# Reading a nanobody's interface with a DUF4160 protein, swap by swap

The most distinctive residue at this site on a bacterial DUF4160 domain-containing protein is a loop proline, which sits between an aspartate and a short hydrophobic strand. Every structure here is a computer model and every binding outcome a prediction, with nothing measured.

Target: MPTVQQIPGPYRLYFYSFDCTEPPHVHVQRERMVCKFWLDPLMLCDNHGFTPHELRKIRHLIERYNDHIMEAWYEHCGETPDYD

Starting nanobody: DVQLVESGGGLVQPGGSLRLSCAASGFSIRINSAGWFRQAPGKEREFIGAISGLGGSTYYADSEQGRFTISRDNSKNTLYLQMNSLRPEDTAVYYCAKAILTYEDGRLSTNVDYWGQGTLVTVSS

Numbering runs sequentially along each chain, without an antibody scheme. Initially, binder Y59, L101, Y103 and L108 surround that proline, target P41. Binder S33 and part of CDR2 hydrogen-bond to target D40, while binder I31 and N32 face the target helix carrying D67, M70 and Y74. Each mutant is made from and compared with the parent sequence, meaning the best design so far.

## E104S

If E104S is applied to the binder, predicted binding stays about flat. The CDR3 glutamate forms a salt bridge with target R59, whereas serine finds no lasting partner. The bridge probably adds little, as is common when water competes for both charges. The parent sequence keeps E104.

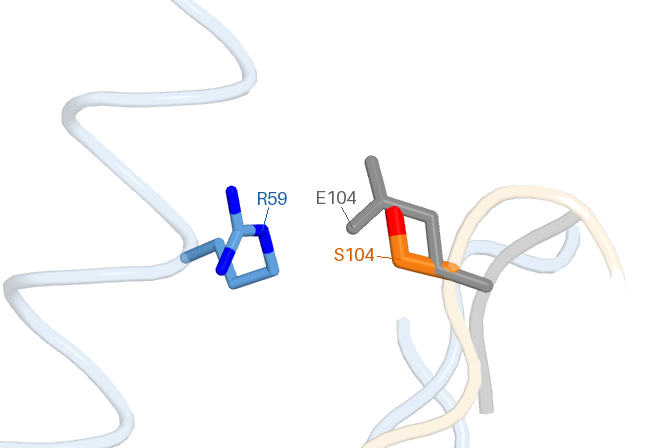
E104S beside target R59, with the old side chain in gray, the new one in orange and the target in blue. Dashes in these pictures mark polar contacts in a single prediction; only those that persist from model to model count as bonds in the text.

## Y59R+L101G

Predicted affinity for the target drops sharply with Y59R+L101G. Binder Y59 in CDR2 and L101 in CDR3 both rest against target P41, and L101 also makes a backbone-to-backbone hydrogen bond with target L42. The mutant cannot be placed reliably. Lost nonpolar cover over the proline is a plausible cause, though either swap could be responsible.

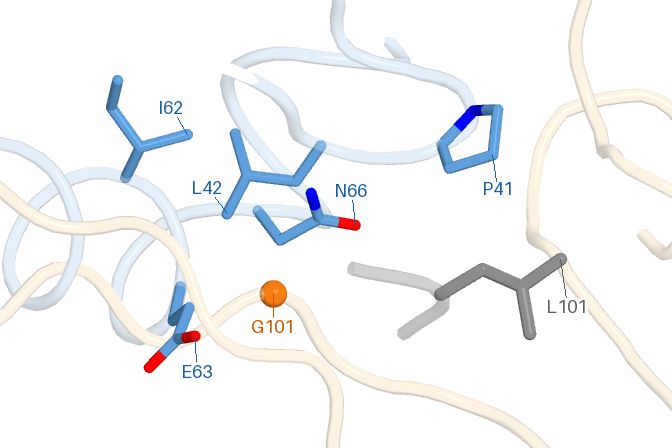
L101G, with the mutant laid onto the earlier pose, near target P41, L42, I62, E63 and N66.

## S33D

Against this target, S33D is computed to be strongly unfavorable. The CDR1 serine hydrogen-bonds to target D40, and with aspartate there is no trustworthy model of the complex. Replacing a hydroxyl donor with a carboxylate likely turns that bond into repulsion.

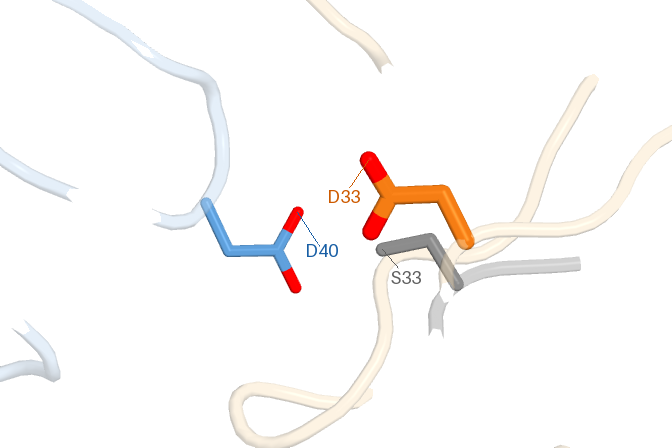
S33D next to target D40.

## Y59D

The Y59D mutant shows far poorer predicted binding. Tyrosine lies against target P41, while the aspartate version has no dependable binding geometry. Aromatic rings make good partners for proline, and a short, strongly hydrated acid presumably cannot do that job.

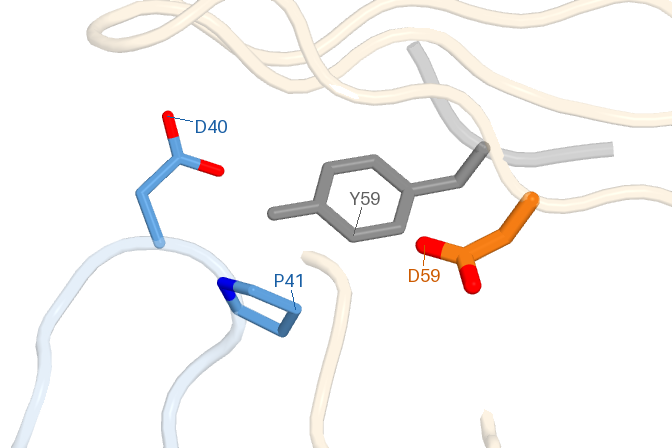
Y59D with target D40 and P41.

## E104Q

Put E104Q into the binder and binding is expected to hold level. Glutamine keeps the length but drops the charge, so the salt bridge with target R59 becomes a glancing contact. As with serine, the bridge looks dispensable, and the parent sequence stays.

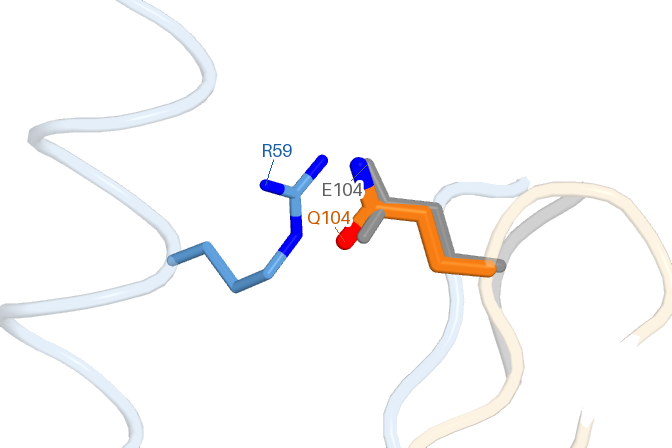
E104Q alongside target R59.

## L101G+L108V

The L101G+L108V mutant's computed affinity falls steeply. Both CDR3 leucines contact target P41 in the parent sequence, and the mutant's placement is too uncertain to read. Shortening both may uncover the proline, and glycine may loosen the backbone that pairs with target L42. Neither swap is tested alone.

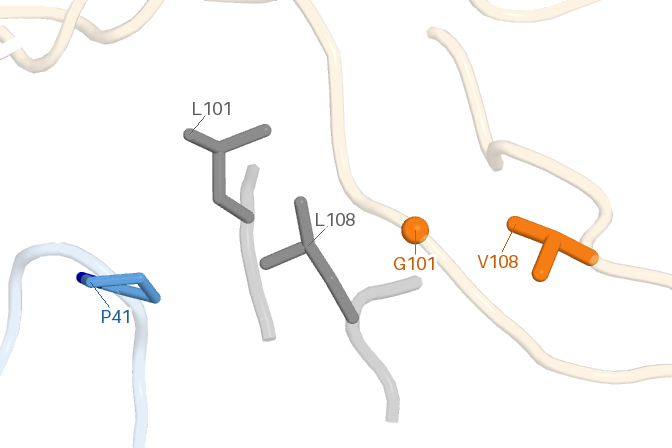
L101G+L108V around target P41, with the mutant superimposed on the earlier pose.

## L108K

L108K is predicted to be highly unfavorable for this target. Leucine sits against target P41, but with lysine no convincing complex emerges. A likely reason is the cost of bringing a charged group into the nonpolar cluster around the proline.

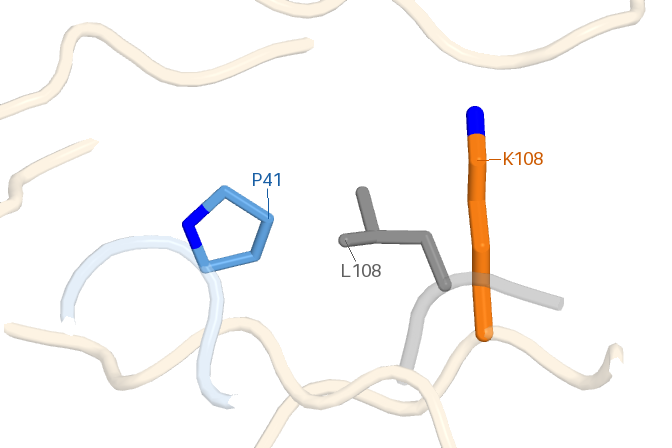
L108K near target P41.

## N32R

The N32R mutant shows better modelled binding. In CDR1, asparagine only hydrogen-bonds to target D67. Arginine forms a salt bridge with that residue, hydrogen-bonds to target N66 and lies along target N66, D67 and M70. Its reach and positive charge appear to suit this acidic helix. Nearby, binder R30 gains a salt bridge with target E79. N32R is carried forward in the new parent sequence.

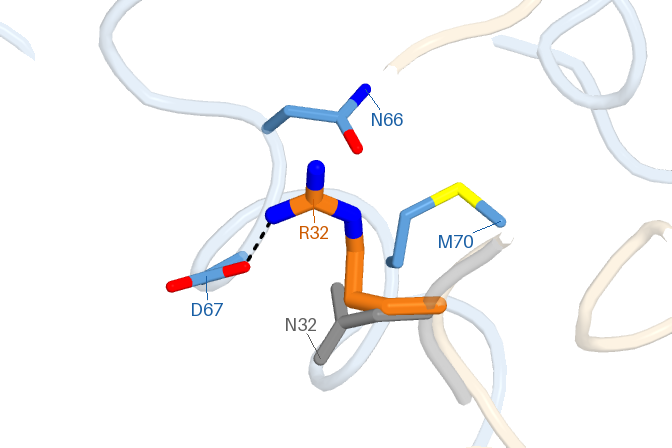
N32R with target N66, D67 and M70.

## Y59I+T102G

If the binder takes Y59I+T102G, predicted binding goes down. Isoleucine still meets target P41, but glycine in CDR3 only grazes target P41 and L42, where threonine rested against L42. Binder L101 and L108 also lose their hold on the proline. New contacts from binder Y103 and E104 to target R59 apparently do not compensate, and the cost cannot be assigned to one swap.

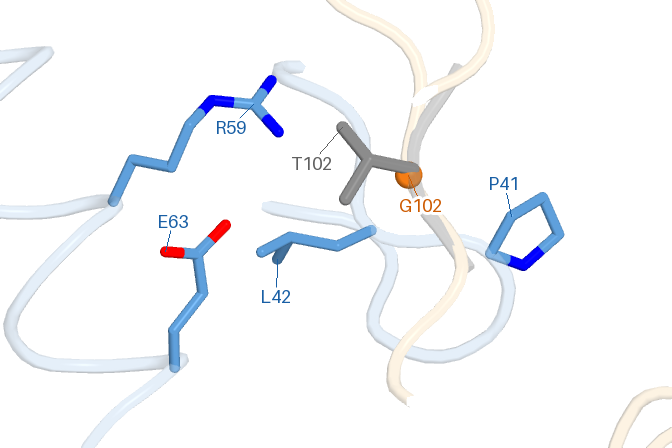
T102G among target P41, L42, R59 and E63.

## L54Y

Predicted affinity is roughly maintained with L54Y. The CDR2 leucine nestles against target P24, M70, W73 and Y74. Tyrosine instead meets target P23, P24, D40, T80 and Y83, keeping the backbone hydrogen bond to D40 but losing the one to T80. Elsewhere, binder I31 leaves target M70 and E71, while binder T102 gains a hydrogen bond to target E63. It looks like an even trade, and the parent sequence keeps leucine.

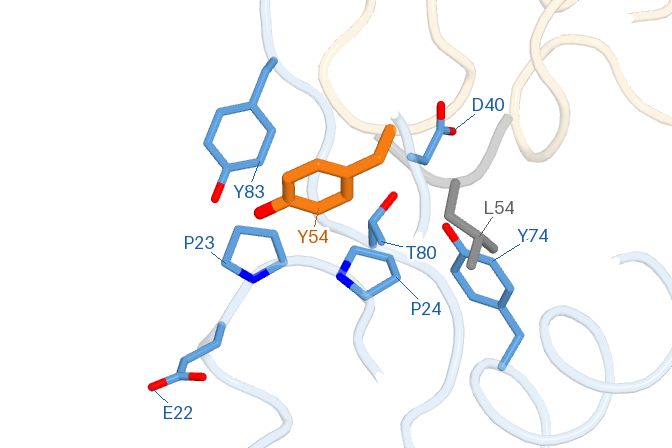
L54Y with target P23, P24, D40, Y74, T80 and Y83.

## G56V

For this target, G56V comes out as unfavorable in the prediction. The CDR2 glycine just brushes target Y83, and valine makes no consistent contact. Meanwhile binder R32 slips off target M70, and binder L54 off target W73. Valine may distort a turn that relies on glycine's backbone freedom.

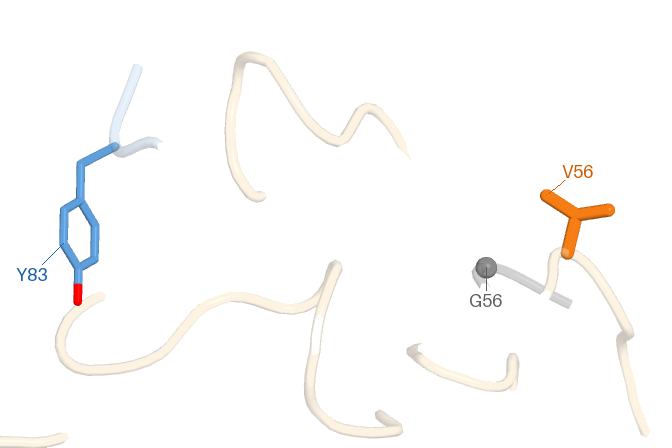
G56V near target Y83.

## E104D

The E104D mutant shows essentially unchanged predicted binding. In the current parent sequence glutamate only skims target R59, whereas aspartate forms a salt bridge with it. Restoring the bridge seems to matter as little as removing it did, so the swap is not kept.

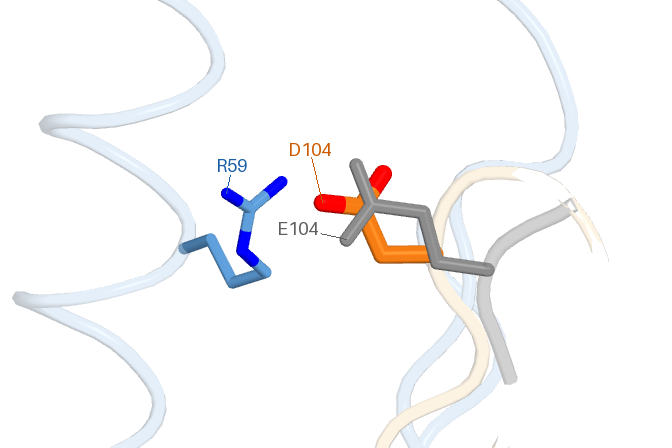
E104D beside target R59.

## R32E+L54F

Apply R32E+L54F and binding is expected to go down a long way. Glutamate still touches target M70, but loses arginine's contacts with target N66 and puts a negative charge beside target D67. Phenylalanine shifts toward target P23, T80 and Y83, much as tyrosine did. Since tyrosine was tolerated, the charge reversal is the likelier cause, although this pair cannot establish that.

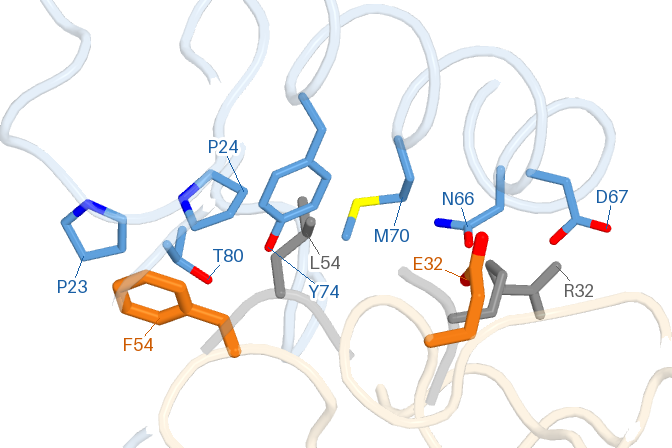
R32E+L54F with target P23, P24, N66, D67, M70, Y74 and T80.

## R30Y+L101I

The R30Y+L101I mutant's modelled affinity decreases. In CDR1, tyrosine stays against target Y74 and E79 and bonds to the backbone of target T80, but gives up arginine's salt bridge to E79 and hydrogen bond to Y74. Isoleucine preserves leucine's contacts with target P41 and L42, although binder L108 comes off the proline. The lost charge pair, the reshaped CDR3 cluster or both could explain the decline.

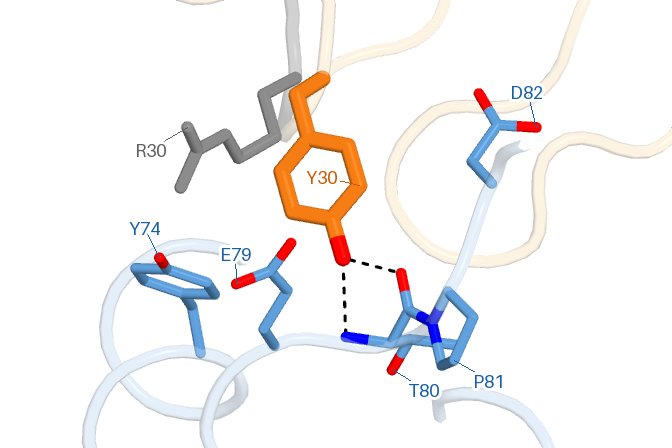
R30Y with target Y74, E79, T80, P81 and D82.

## L54E

Pairing L54E with this target is predicted to be unfavorable. Glutamate keeps contact with target P24 and Y74 but loses M70, W73 and the backbone hydrogen bonds to D40 and T80. The nanobody shifts, so that binder R30 reaches target D82 while binder I31 leaves target M70 and E71. A carboxylate probably sits poorly on a nonpolar patch bordered by acids.

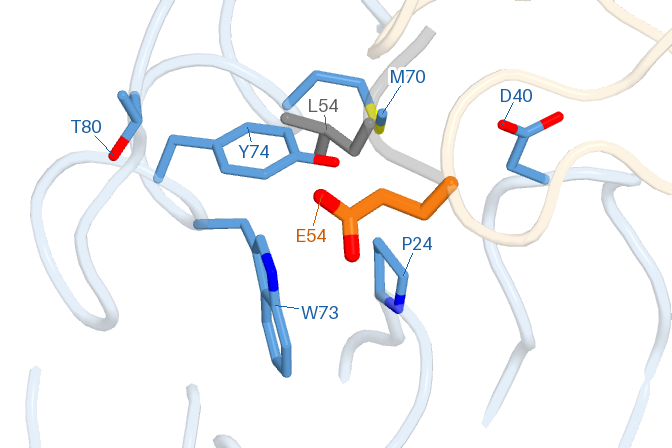
L54E among target P24, D40, M70, W73, Y74 and T80.

## I31F

The I31F mutant shows poorer computed binding. The CDR1 isoleucine spans target M70, E71 and Y74, while phenylalanine touches only Y74. Binder R32 no longer lies against target N66, and binder L54 loses target M70 and W73. The bulky ring may hold its neighbors away from the helix.

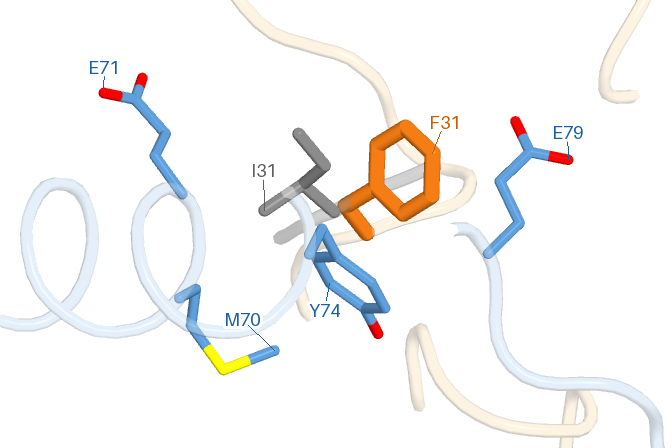
I31F with target M70, E71, Y74 and E79.

## I31M

If I31M goes into the binder, predicted binding goes down. Methionine contacts target Y74 and adds a backbone hydrogen bond to it, but loses target M70 and E71. Binder R32 also stops lying along target N66, D67 and M70. Together with phenylalanine, this suggests that longer side chains fit badly here even when flexible.

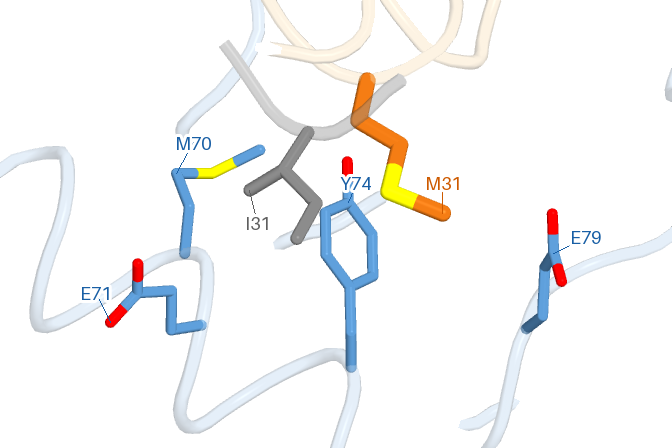
I31M beside target M70, E71, Y74 and E79.

## I31T+L54G

Predicted affinity increases with I31T+L54G. Of isoleucine's partners, threonine keeps only target Y74, and glycine trades leucine's nonpolar contacts for a faint touch on target D40. The nanobody repositions: binder T102 hydrogen-bonds to target E63, and binder E104 settles against target R59. Binder R32 gains a bond to the backbone of target D67, while losing its close packing there and its contacts with target N66.

The local losses do not explain the gain. Smaller side chains may let the whole binder seat better, but neither swap can be credited alone. Both join N32R in the parent sequence.

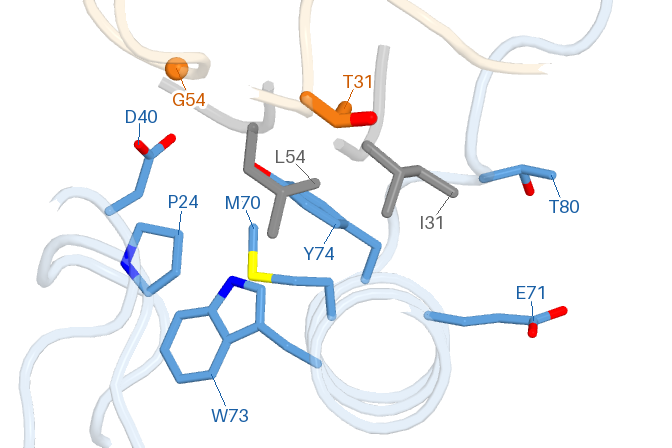
I31T+L54G with target P24, D40, M70, E71, W73, Y74 and T80.

## G54N

G54N is computed to be favorable against this target. Where glycine hardly reaches target D40, asparagine makes a backbone hydrogen bond to it and rests on target P24. A modest, neutral side chain seems to recover useful contact without crowding the helix. The swap is kept.

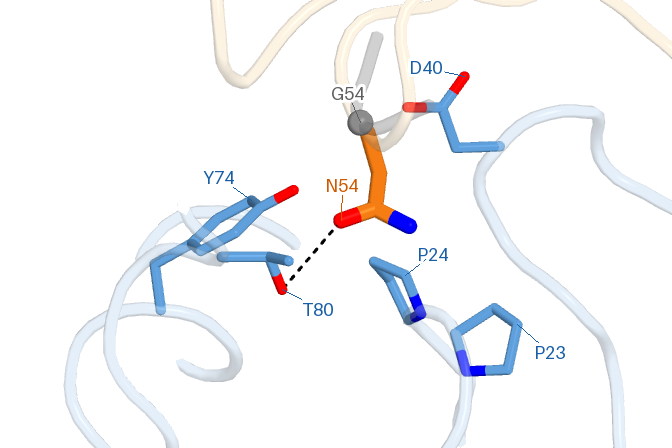
G54N with target P23, P24, D40, Y74 and T80.

## I31T+N32R+L54N and what the target wants

The best design overall carries I31T+N32R+L54N, and it is predicted to bind far better than the start, with a confidently modelled interface.

Final nanobody: DVQLVESGGGLVQPGGSLRLSCAASGFSIRTRSAGWFRQAPGKEREFIGAISGNGGSTYYADSEQGRFTISRDNSKNTLYLQMNSLRPEDTAVYYCAKAILTYEDGRLSTNVDYWGQGTLVTVSS

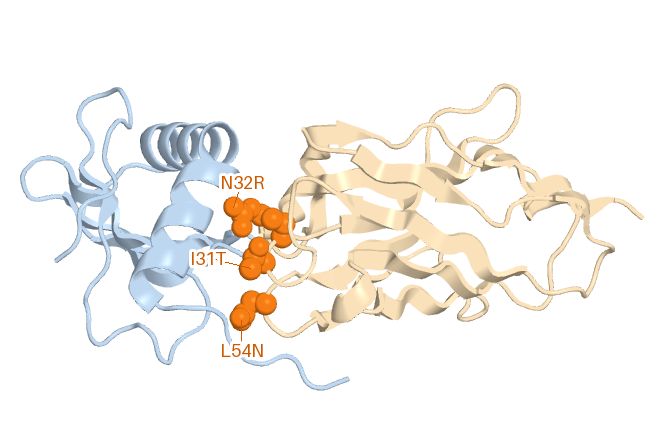
The whole final complex, with the target pale blue, the binder pale orange and the side chains from I31T+N32R+L54N as orange spheres.

The predictions favor aromatic and aliphatic cover over target P41, supplied by binder Y59, L101 and Y103, with the backbones of the last two bonded to target L42. Leucine is also the safer choice at binder 108, although it is not among the final contacts. Target D40 appears to want neutral hydrogen-bond donors, here binder S33 and the backbone of binder G53 and N54.

Positive charge is favored opposite the target's D67 and E79: binder R32 and K98 pair with the former, and binder R30 with the latter. At binder 31 and 54, the preferred combination is compact and uncharged, threonine with asparagine. Binder 104 tolerates every replacement tried.

The predictions argue against acids at binder 33, 54 and 59, and probably 32, as well as charged or much smaller side chains around target P41. Long side chains at binder 31 and valine in place of binder G56 are also best avoided.